# Mutating a minibinder against peptide deformylase

The target was bacterial peptide deformylase.

Target sequence: MDIEQTLERPLDGKILPLCTWPDPVLGGECTAVRAVTDEIMDLARNMAATMYASQGIGLAAPQIGQPLRMIVVDVTGPDKREQLITLLNPVIEHAEGCIDSDEGCLSLPQFRANVERAEVVRVRGQDLEGNEVVIEAEGLLAVCLQHEIDHLRGVLLIDKVGRLKRSMYERKIAKRVKRA

Starting binder: MYEIVRVYRAKGTNRYIIVIKDLDSPGKFRTFSVKLSDDGKEVLEVSKDGKDISPEEIREIIKNHEIYEPKY

Here is the predicted structure of the unmutated complex.
Amino acid sequence: MDIEQTLERPLDGKILPLCTWPDPVLGGECTAVRAVTDEIMDLARNMAATMYASQGIGLAAPQIGQPLRMIVVDVTGPDKREQLITLLNPVIEHAEGCIDSDEGCLSLPQFRANVERAEVVRVRGQDLEGNEVVIEAEGLLAVCLQHEIDHLRGVLLIDKVGRLKRSMYERKIAKRVKRA
Amino acid sequence: MYEIVRVYRAKGTNRYIIVIKDLDSPGKFRTFSVKLSDDGKEVLEVSKDGKDISPEEIREIIKNHEIYEPKY
């Protein structure tokens, strides 16, 4: 049974393989998107499709092997798909407040961490028409944007936890690789 | 007027995140967090964007909707 059979509506785009930690593409600085080419448009569709197929509410381009400053977010979920945001070259211009967020990551299977996030952010970037956009976000959207933007700097949840928790996950993944 | 879009909860916690669609403002969505007591009977905290919704209504939303885990 393929993943598309679990969704209410067909996906607009190809489902791409997720890169998982410790894939090197996840740890590097991403390159700015200089123009909205046909390739970038295809990537945007495929990132959204991959996010939804994975039951995610956010995805960054390095998670599908593309070290580009590009993210997709939709906090309404794969069933509704009513608030898809595609953002190029996002920058957090303002961050305010502090909330405790329990997060998982599609690129860190079976890993969750409680991390501090700004409660409110203002994010500037470009849309798929190449226009500058500013997103004022709070709550779950603010958390999502911060999480995905971290990926663009090579920062994952595992980099935000203490050494013991990180070491435990490292050993867990090493065991999984040996069994494969 | 609003529509409940999705209810999230981090596994093993009593914190919920509720996404609503504002039916009086097309295209407007709000998200807010709620902390329930351990037995689920009391609303202990509601974030700014959920303060116009009564505790009883919040408990009914959580009770009557499928609960998802947010994945990033």
């Amino acid at each position: 049974m393929d993943i598309e059979q679990t969704l209410e509506r067909p996906l607009d785009g190809k489902i791409l393989p997720l890169c998982t930690w410790p894939d090197p593409v996840l740890g590097g600085e991403c390159t700015a998107v200089r123009a909205v080419t046909d390739e970038i448009m295809d990537l945007a569709r495929n990132m959204a499709a991959t996010m939804y197929a994975s039951q995610g509410i956010g995805l960054a381009a390095p998670q599908i092997g593309q070290p580009l400053r590009m993210i997709v977010v939709d906090v309404t979920g794969p069933d509704k798909r009513e608030q898809l945001i595609t953002l190029l070259n996002p920058v957090i211009e303002h961050a305010e407040g502090c909330i405790d967020s329990d997060e998982g990551c599609l690129s860190l299977p079976q890993f969750r961490a409680n991390v501090e996030r700004a409660e409110v952010v203002r994010v500037r970037g470009q849309d798929l028409e190449g226009n500058e956009v500013v997103i004022e976000a709070e709550g779950l959207l603010a958390v999502c944007l911060q999480h995905e933007i971290d990926h663009l700097r090579g920062v994952l949840l595992i980099d935000k936890v203490g050494r013991l928790k990180r070491s435990m996950y490292e050993r867990k993944i090493a065991k999984r690789v040996k069994r494969a | 007027m609003y529509e409940i879009v999705r209810v999230y909860r981090a596994k093993g916690t009593n914190r919920y995140i509720i996404v609503i669609k504002d039916l009086d403002s097309p295209g407007k969505f709000r998200t807010f967090s709620v902390k329930l007591s351990d037995d689920g009977k009391e609303v202990l905290e509601v974030s700014k964007d959920g303060k116009d919704i009564s505790p009883e209504e919040i408990r009914e939303i959580i009770k009557n909707h499928e609960i998802y885990e947010p994945k990033y």

All structures and outcomes described here were computed, not measured.

## Step 1: Y72K

With Y72K, predicted binding came out far weaker than for the incumbent, the best design so far. The binder's terminal tyrosine had nestled among target residues I57, E103, L140, V143, C144 and H147, with a backbone hydrogen bond to L106. The lysine variant could not be placed reliably, suggesting that a flexible, charged chain was a poor substitute for a ring in this largely nonpolar pocket.

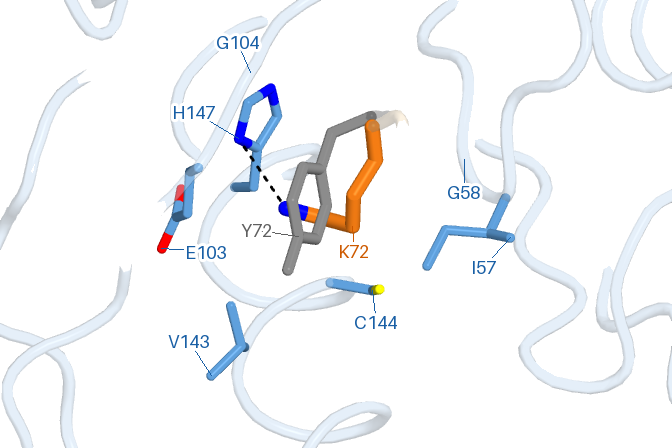
Y72K is shown with the old side chain gray, the new one orange, and target residues including I57, V143 and H147 blue. Only one of the repeated predictions is pictured each time, with dashes for its possible hydrogen bonds; the text goes by what most predictions agree on, which may be fewer bonds.

## Step 2: V19A

The predicted consequence of V19A was greatly weakened binding. In the binder's second strand, V19 had only grazed target V75 and L140, yet alanine left no dependable binding arrangement. Such light contacts hardly explained the loss, so the valine may also have supported neighboring binder side chains.

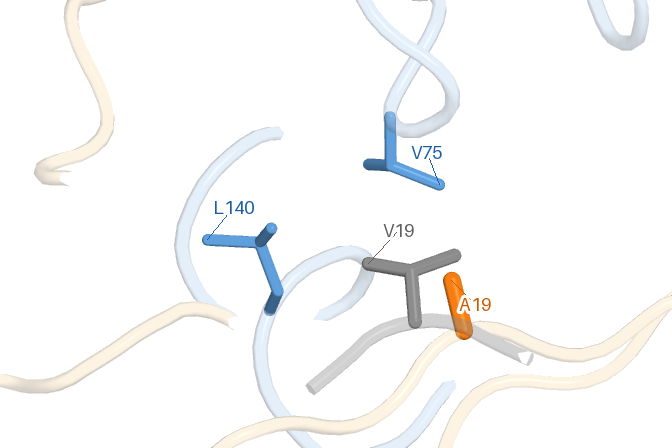
V19A is shown beside target V75 and L140.

## Step 3: R6K

The modelled interface for R6K was worse than the incumbent's. R6, in the binder's first strand, had formed a salt bridge with target D79. Lysine retained the positive charge, but the variant's position on the target became uncertain, so charge alone did not account for the outcome.

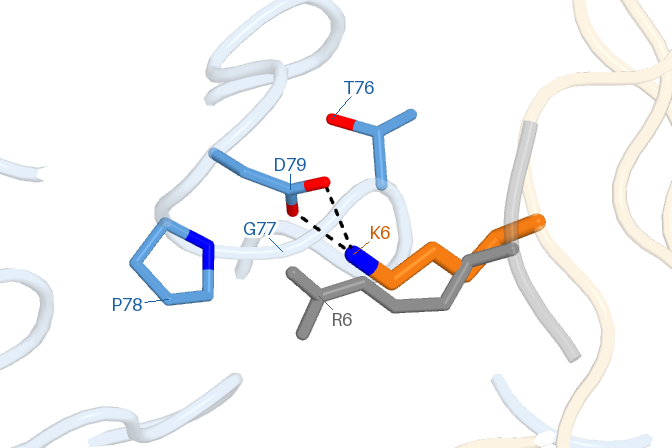
R6K appears with target T76, G77, P78 and D79.

## Step 4: K71S

When the binder was modified by K71S, its predicted affinity held steady. Serine gave up this loop position's packing against target Q55 and L106 but kept the backbone hydrogen bond with I57. Elsewhere, binder T31 lost contact with target L140, while binder P70 and Y72 gained hydrogen bonds to target R112 and G104, respectively, perhaps compensating. The mutation was not kept.

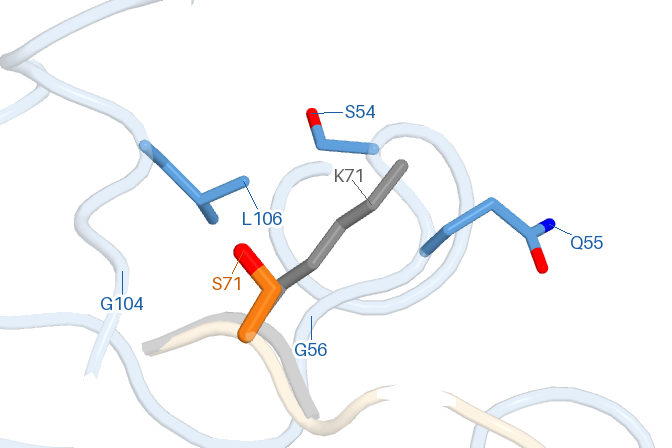
K71S is drawn near target Q55, G104 and L106.

## Step 5: F29S

F29S, compared with the incumbent, was predicted to reduce affinity. From the binder's third strand, F29 had rested against target T76, E82 and Q83. The serine variant found no convincing placement, probably because so small a side chain could not cover the same surface.

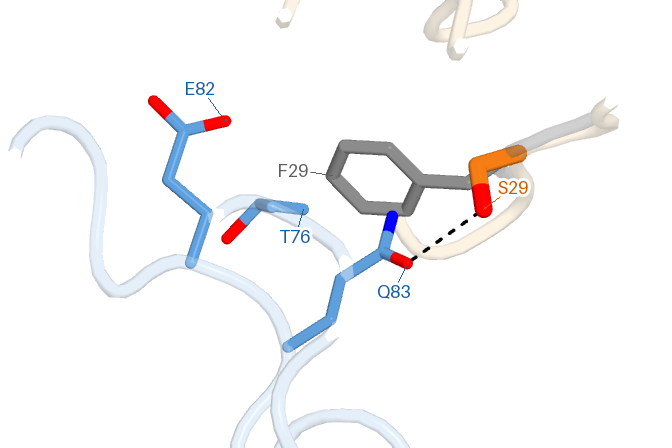
F29S faces target T76, E82 and Q83.

## Step 6: F29R

For the F29R variant, predicted affinity fell sharply relative to the incumbent. Arginine offered bulk and a charge complementary to target E82, but no reliable complex emerged. The flat ring's fit against target T76, E82 and Q83 seemed to matter more than a possible salt bridge.

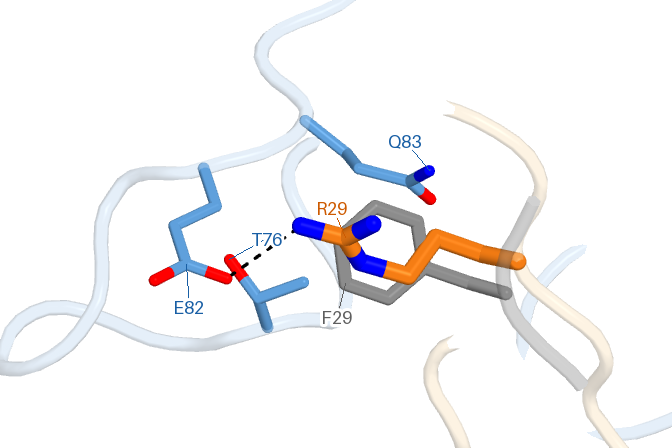
F29R is shown against target T76, E82 and Q83.

## Step 7: K71R

With K71R, computed binding came out about equal to the incumbent's. Arginine reproduced lysine's packing against target Q55 and L106 and its backbone hydrogen bond with I57, as might be expected of another long, positive side chain. The starting design remained the incumbent.

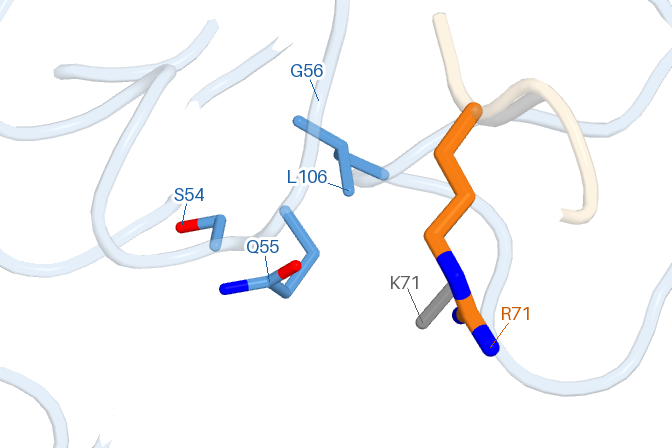
K71R lies alongside target S54, Q55, G56 and L106.

## Step 8: K11P

The predicted consequence of K11P was greatly strengthened binding. In a binder loop, lysine had merely brushed target D102, whereas proline lay against target R112. Proline restricts the backbone and may have steadied the loop, and removing a positive charge near that arginine may also have helped. K11P was carried forward.

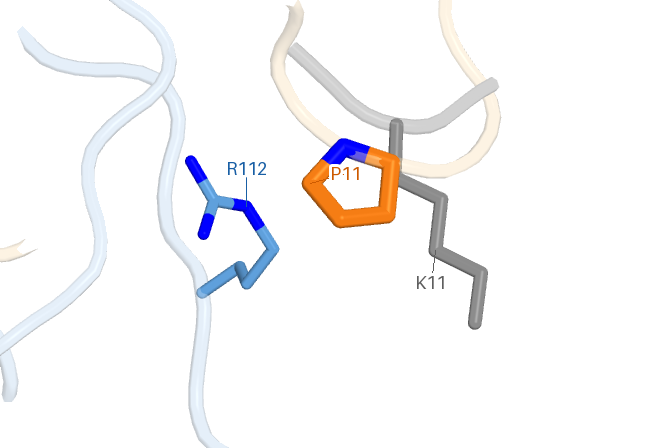
K11P appears next to target R112.

## Step 9: V19I

The modelled interface for V19I was far worse than the new incumbent's. Isoleucine made fuller contact with target V75, where valine had only skimmed V75 and L140, so the contacts did not explain the drop. Together with V19A, this suggested a narrow size tolerance at this strand position.

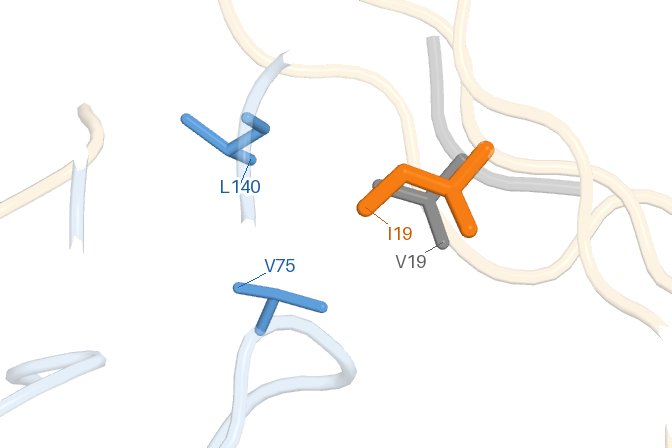
V19I is drawn with target V75 and L140.

## Step 10: F29E

Once F29E was introduced, predicted affinity fell steeply. The ring that had covered target T76, E82 and Q83 was gone, and the binder had no trustworthy placement. Glutamate probably combined lost packing with repulsion from target E82.

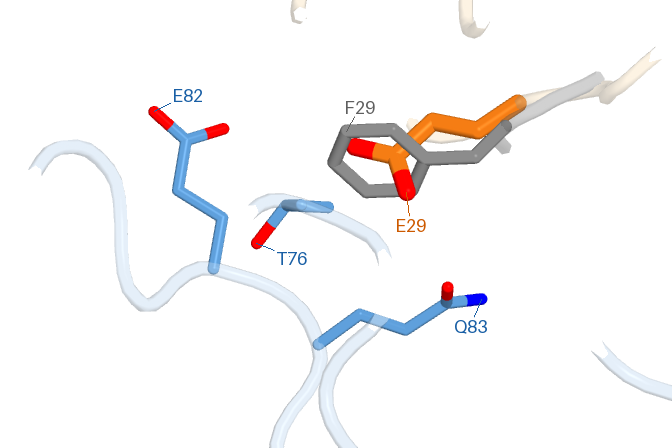
F29E is laid onto the earlier design's pose beside target T76, E82 and Q83.

## Step 11: I17F

I17F, compared with the incumbent, was predicted to enhance affinity. In the binder's second strand, isoleucine had contacted target L140, while phenylalanine also reached I99 and G139, apparently filling this nonpolar patch better. Binder Y8 and V19 settled against target V75, and binder R15 against target I99, although binder T31 and K71 lost packing with target L140 and L106, respectively. The incumbent became K11P/I17F.

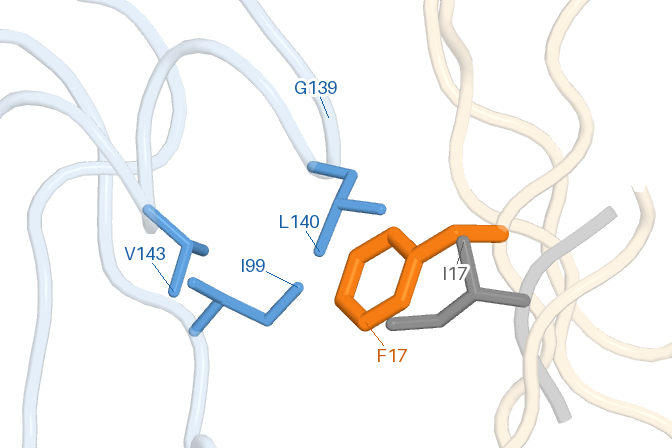
I17F sits among target I99, G139, L140 and V143.

## Step 12: K71I

For the K71I variant, expected affinity stayed level with the incumbent's. Isoleucine retained the contact with target Q55 and the backbone hydrogen bond with I57, and added packing against G56 and L106. The extra contact brought no evident benefit, and lysine stayed.

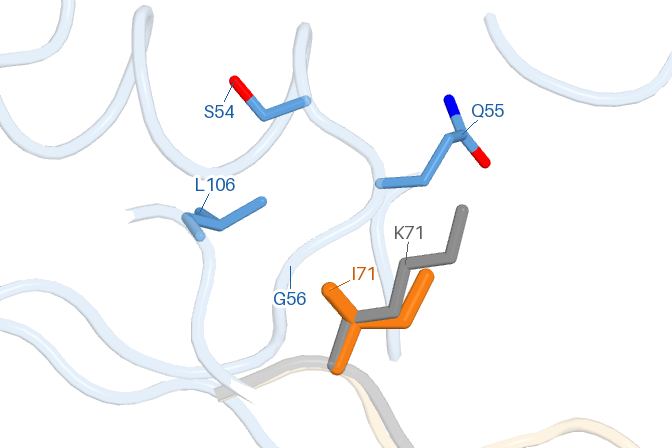
K71I is shown near target S54, Q55, G56 and L106.

## Step 13: F29Y

With F29Y, predicted binding came out about the same as the incumbent's. Tyrosine still covered target T76, E82 and Q83 and added a hydrogen bond to E82, while binder Y8 lost packing against target V75. Although not adopted, it was the only tolerated replacement here, pointing to a need for an aromatic ring.

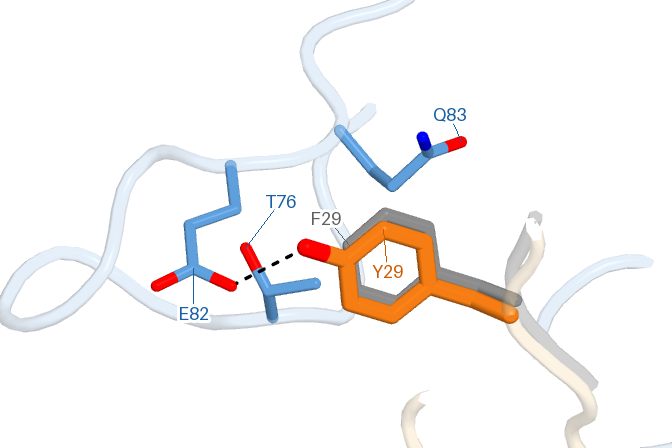
F29Y appears opposite target T76, E82 and Q83.

## Step 14: R6Q

The computed consequence of R6Q was preserved binding. Glutamine lost the salt bridge to target D79 and only lightly touched T76, G77 and K80, but the backbone of binder V5 gained a hydrogen bond to target K80. The bridge thus seemed dispensable in this design, leaving the earlier R6K result unexplained. Arginine was retained.

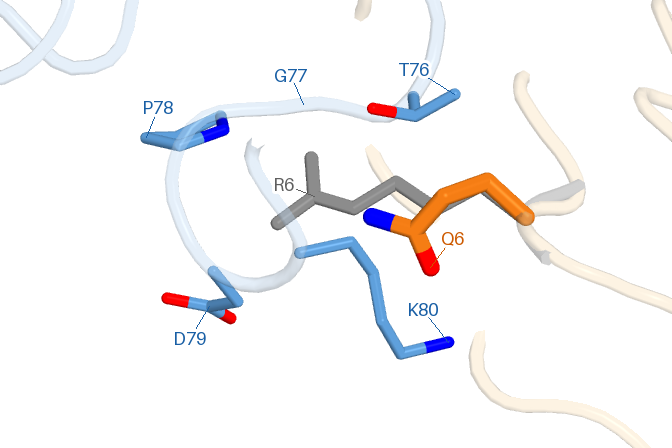
R6Q is drawn beside the target loop from T76 to K80.

## Step 15: T31N

The modelled interface for T31N was better than the incumbent's. In the binder's third strand, threonine had hydrogen-bonded to the backbone of target E138, whereas asparagine leaned against target L141. Its longer reach may have fitted this spot better, though the exchange of contacts did not clearly explain the gain. T31N joined the incumbent.

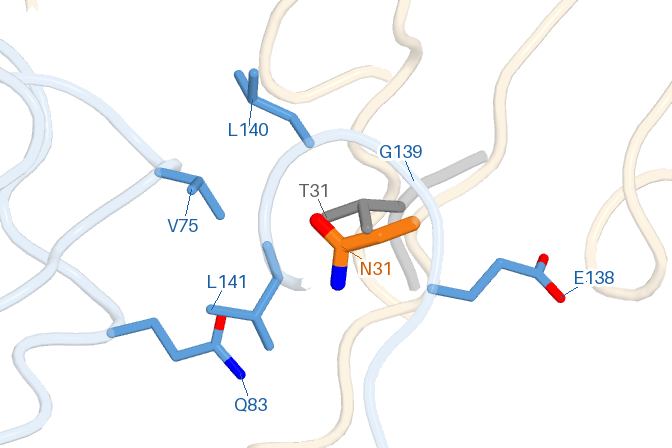
T31N is shown with target residues including E138, L140 and L141.

## Step 16: K48N

After the binder received K48N, its predicted affinity held steady. This loop residue hydrogen-bonded to target E138 through its own backbone both before and after, which probably made the side chain unimportant. The incumbent was unchanged.

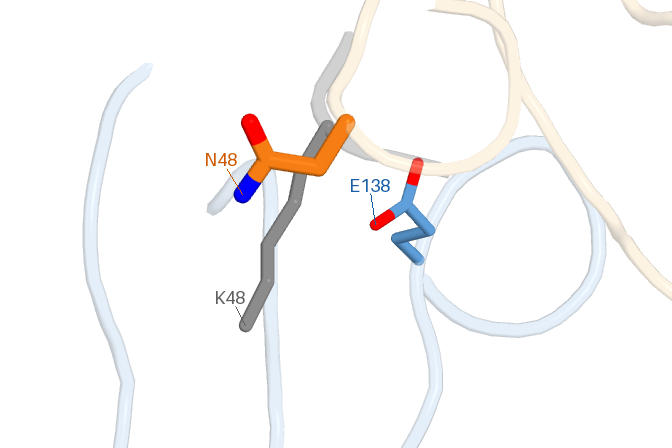
K48N lies next to target E138.

## Step 17: K21R

K21R, compared with the incumbent, was predicted to preserve affinity. From the binder's second strand, either side chain formed a salt bridge with target E82, suggesting that both positive groups served equally well. The mutation was not carried forward.

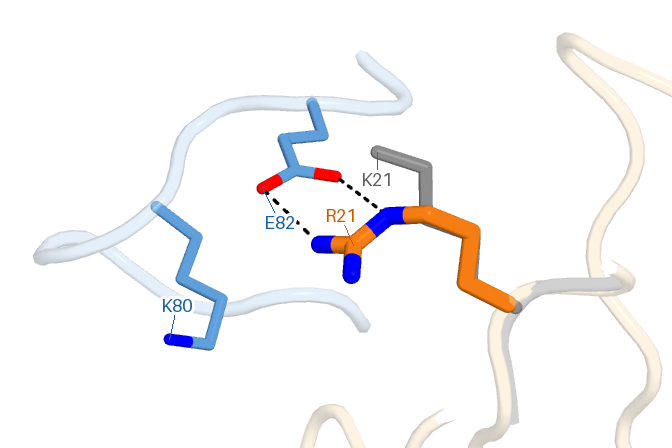
K21R appears with target K80 and E82.

## Step 18: K71I

For K71I, now tried on the incumbent containing T31N, predicted affinity again stayed level. Isoleucine kept the contacts with target Q55 and I57 and added G56 and L106, while binder Y72 gained contact with target G104. Once more, added packing here seemed to count for little, and the mutation was left out.

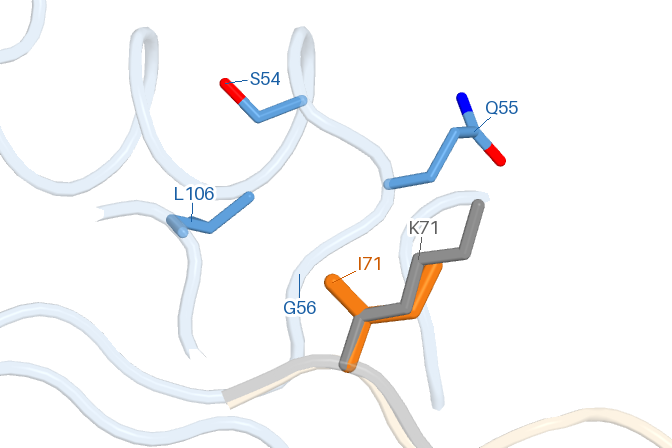
K71I is pictured alongside target S54, Q55, G56 and L106.

## The final design

The best design was K11P/I17F/T31N, whose confidently modelled interface was predicted to be far better than the starting one.

Final binder: MYEIVRVYRAPGTNRYFIVIKDLDSPGKFRNFSVKLSDDGKEVLEVSKDGKDISPEEIREIIKNHEIYEPKY

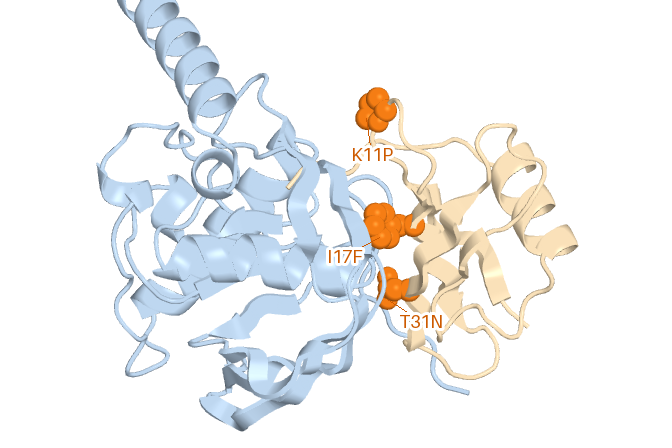
The final complex is shown with the target pale blue, the binder pale orange and the mutated side chains as orange spheres.

## What this target wants from a binder

The predictions favored aromatic side chains at the main packing sites: binder Y72 in the pocket around target I57, V143 and H147, binder F17 against target I99, G139 and L140, and phenylalanine or tyrosine at binder position 29 over target T76, E82 and Q83. Binder Y8 also lay against target I57, V75 and L140, but was never varied. Around these rings, the predictions preferred proline at binder position 11, valine at 19 and asparagine at 31.

Binder positions 48 and 71, which hydrogen-bonded through their backbones, accepted every replacement tried, and position 21 accepted lysine or arginine. Position 6 tolerated glutamine, although lysine fared worse in an earlier design.

The predictions argued against replacing the ring at 72 with lysine, putting a small or charged residue at 29, and either shrinking or enlarging binder V19. Extra contacts alone did not guarantee stronger predicted binding.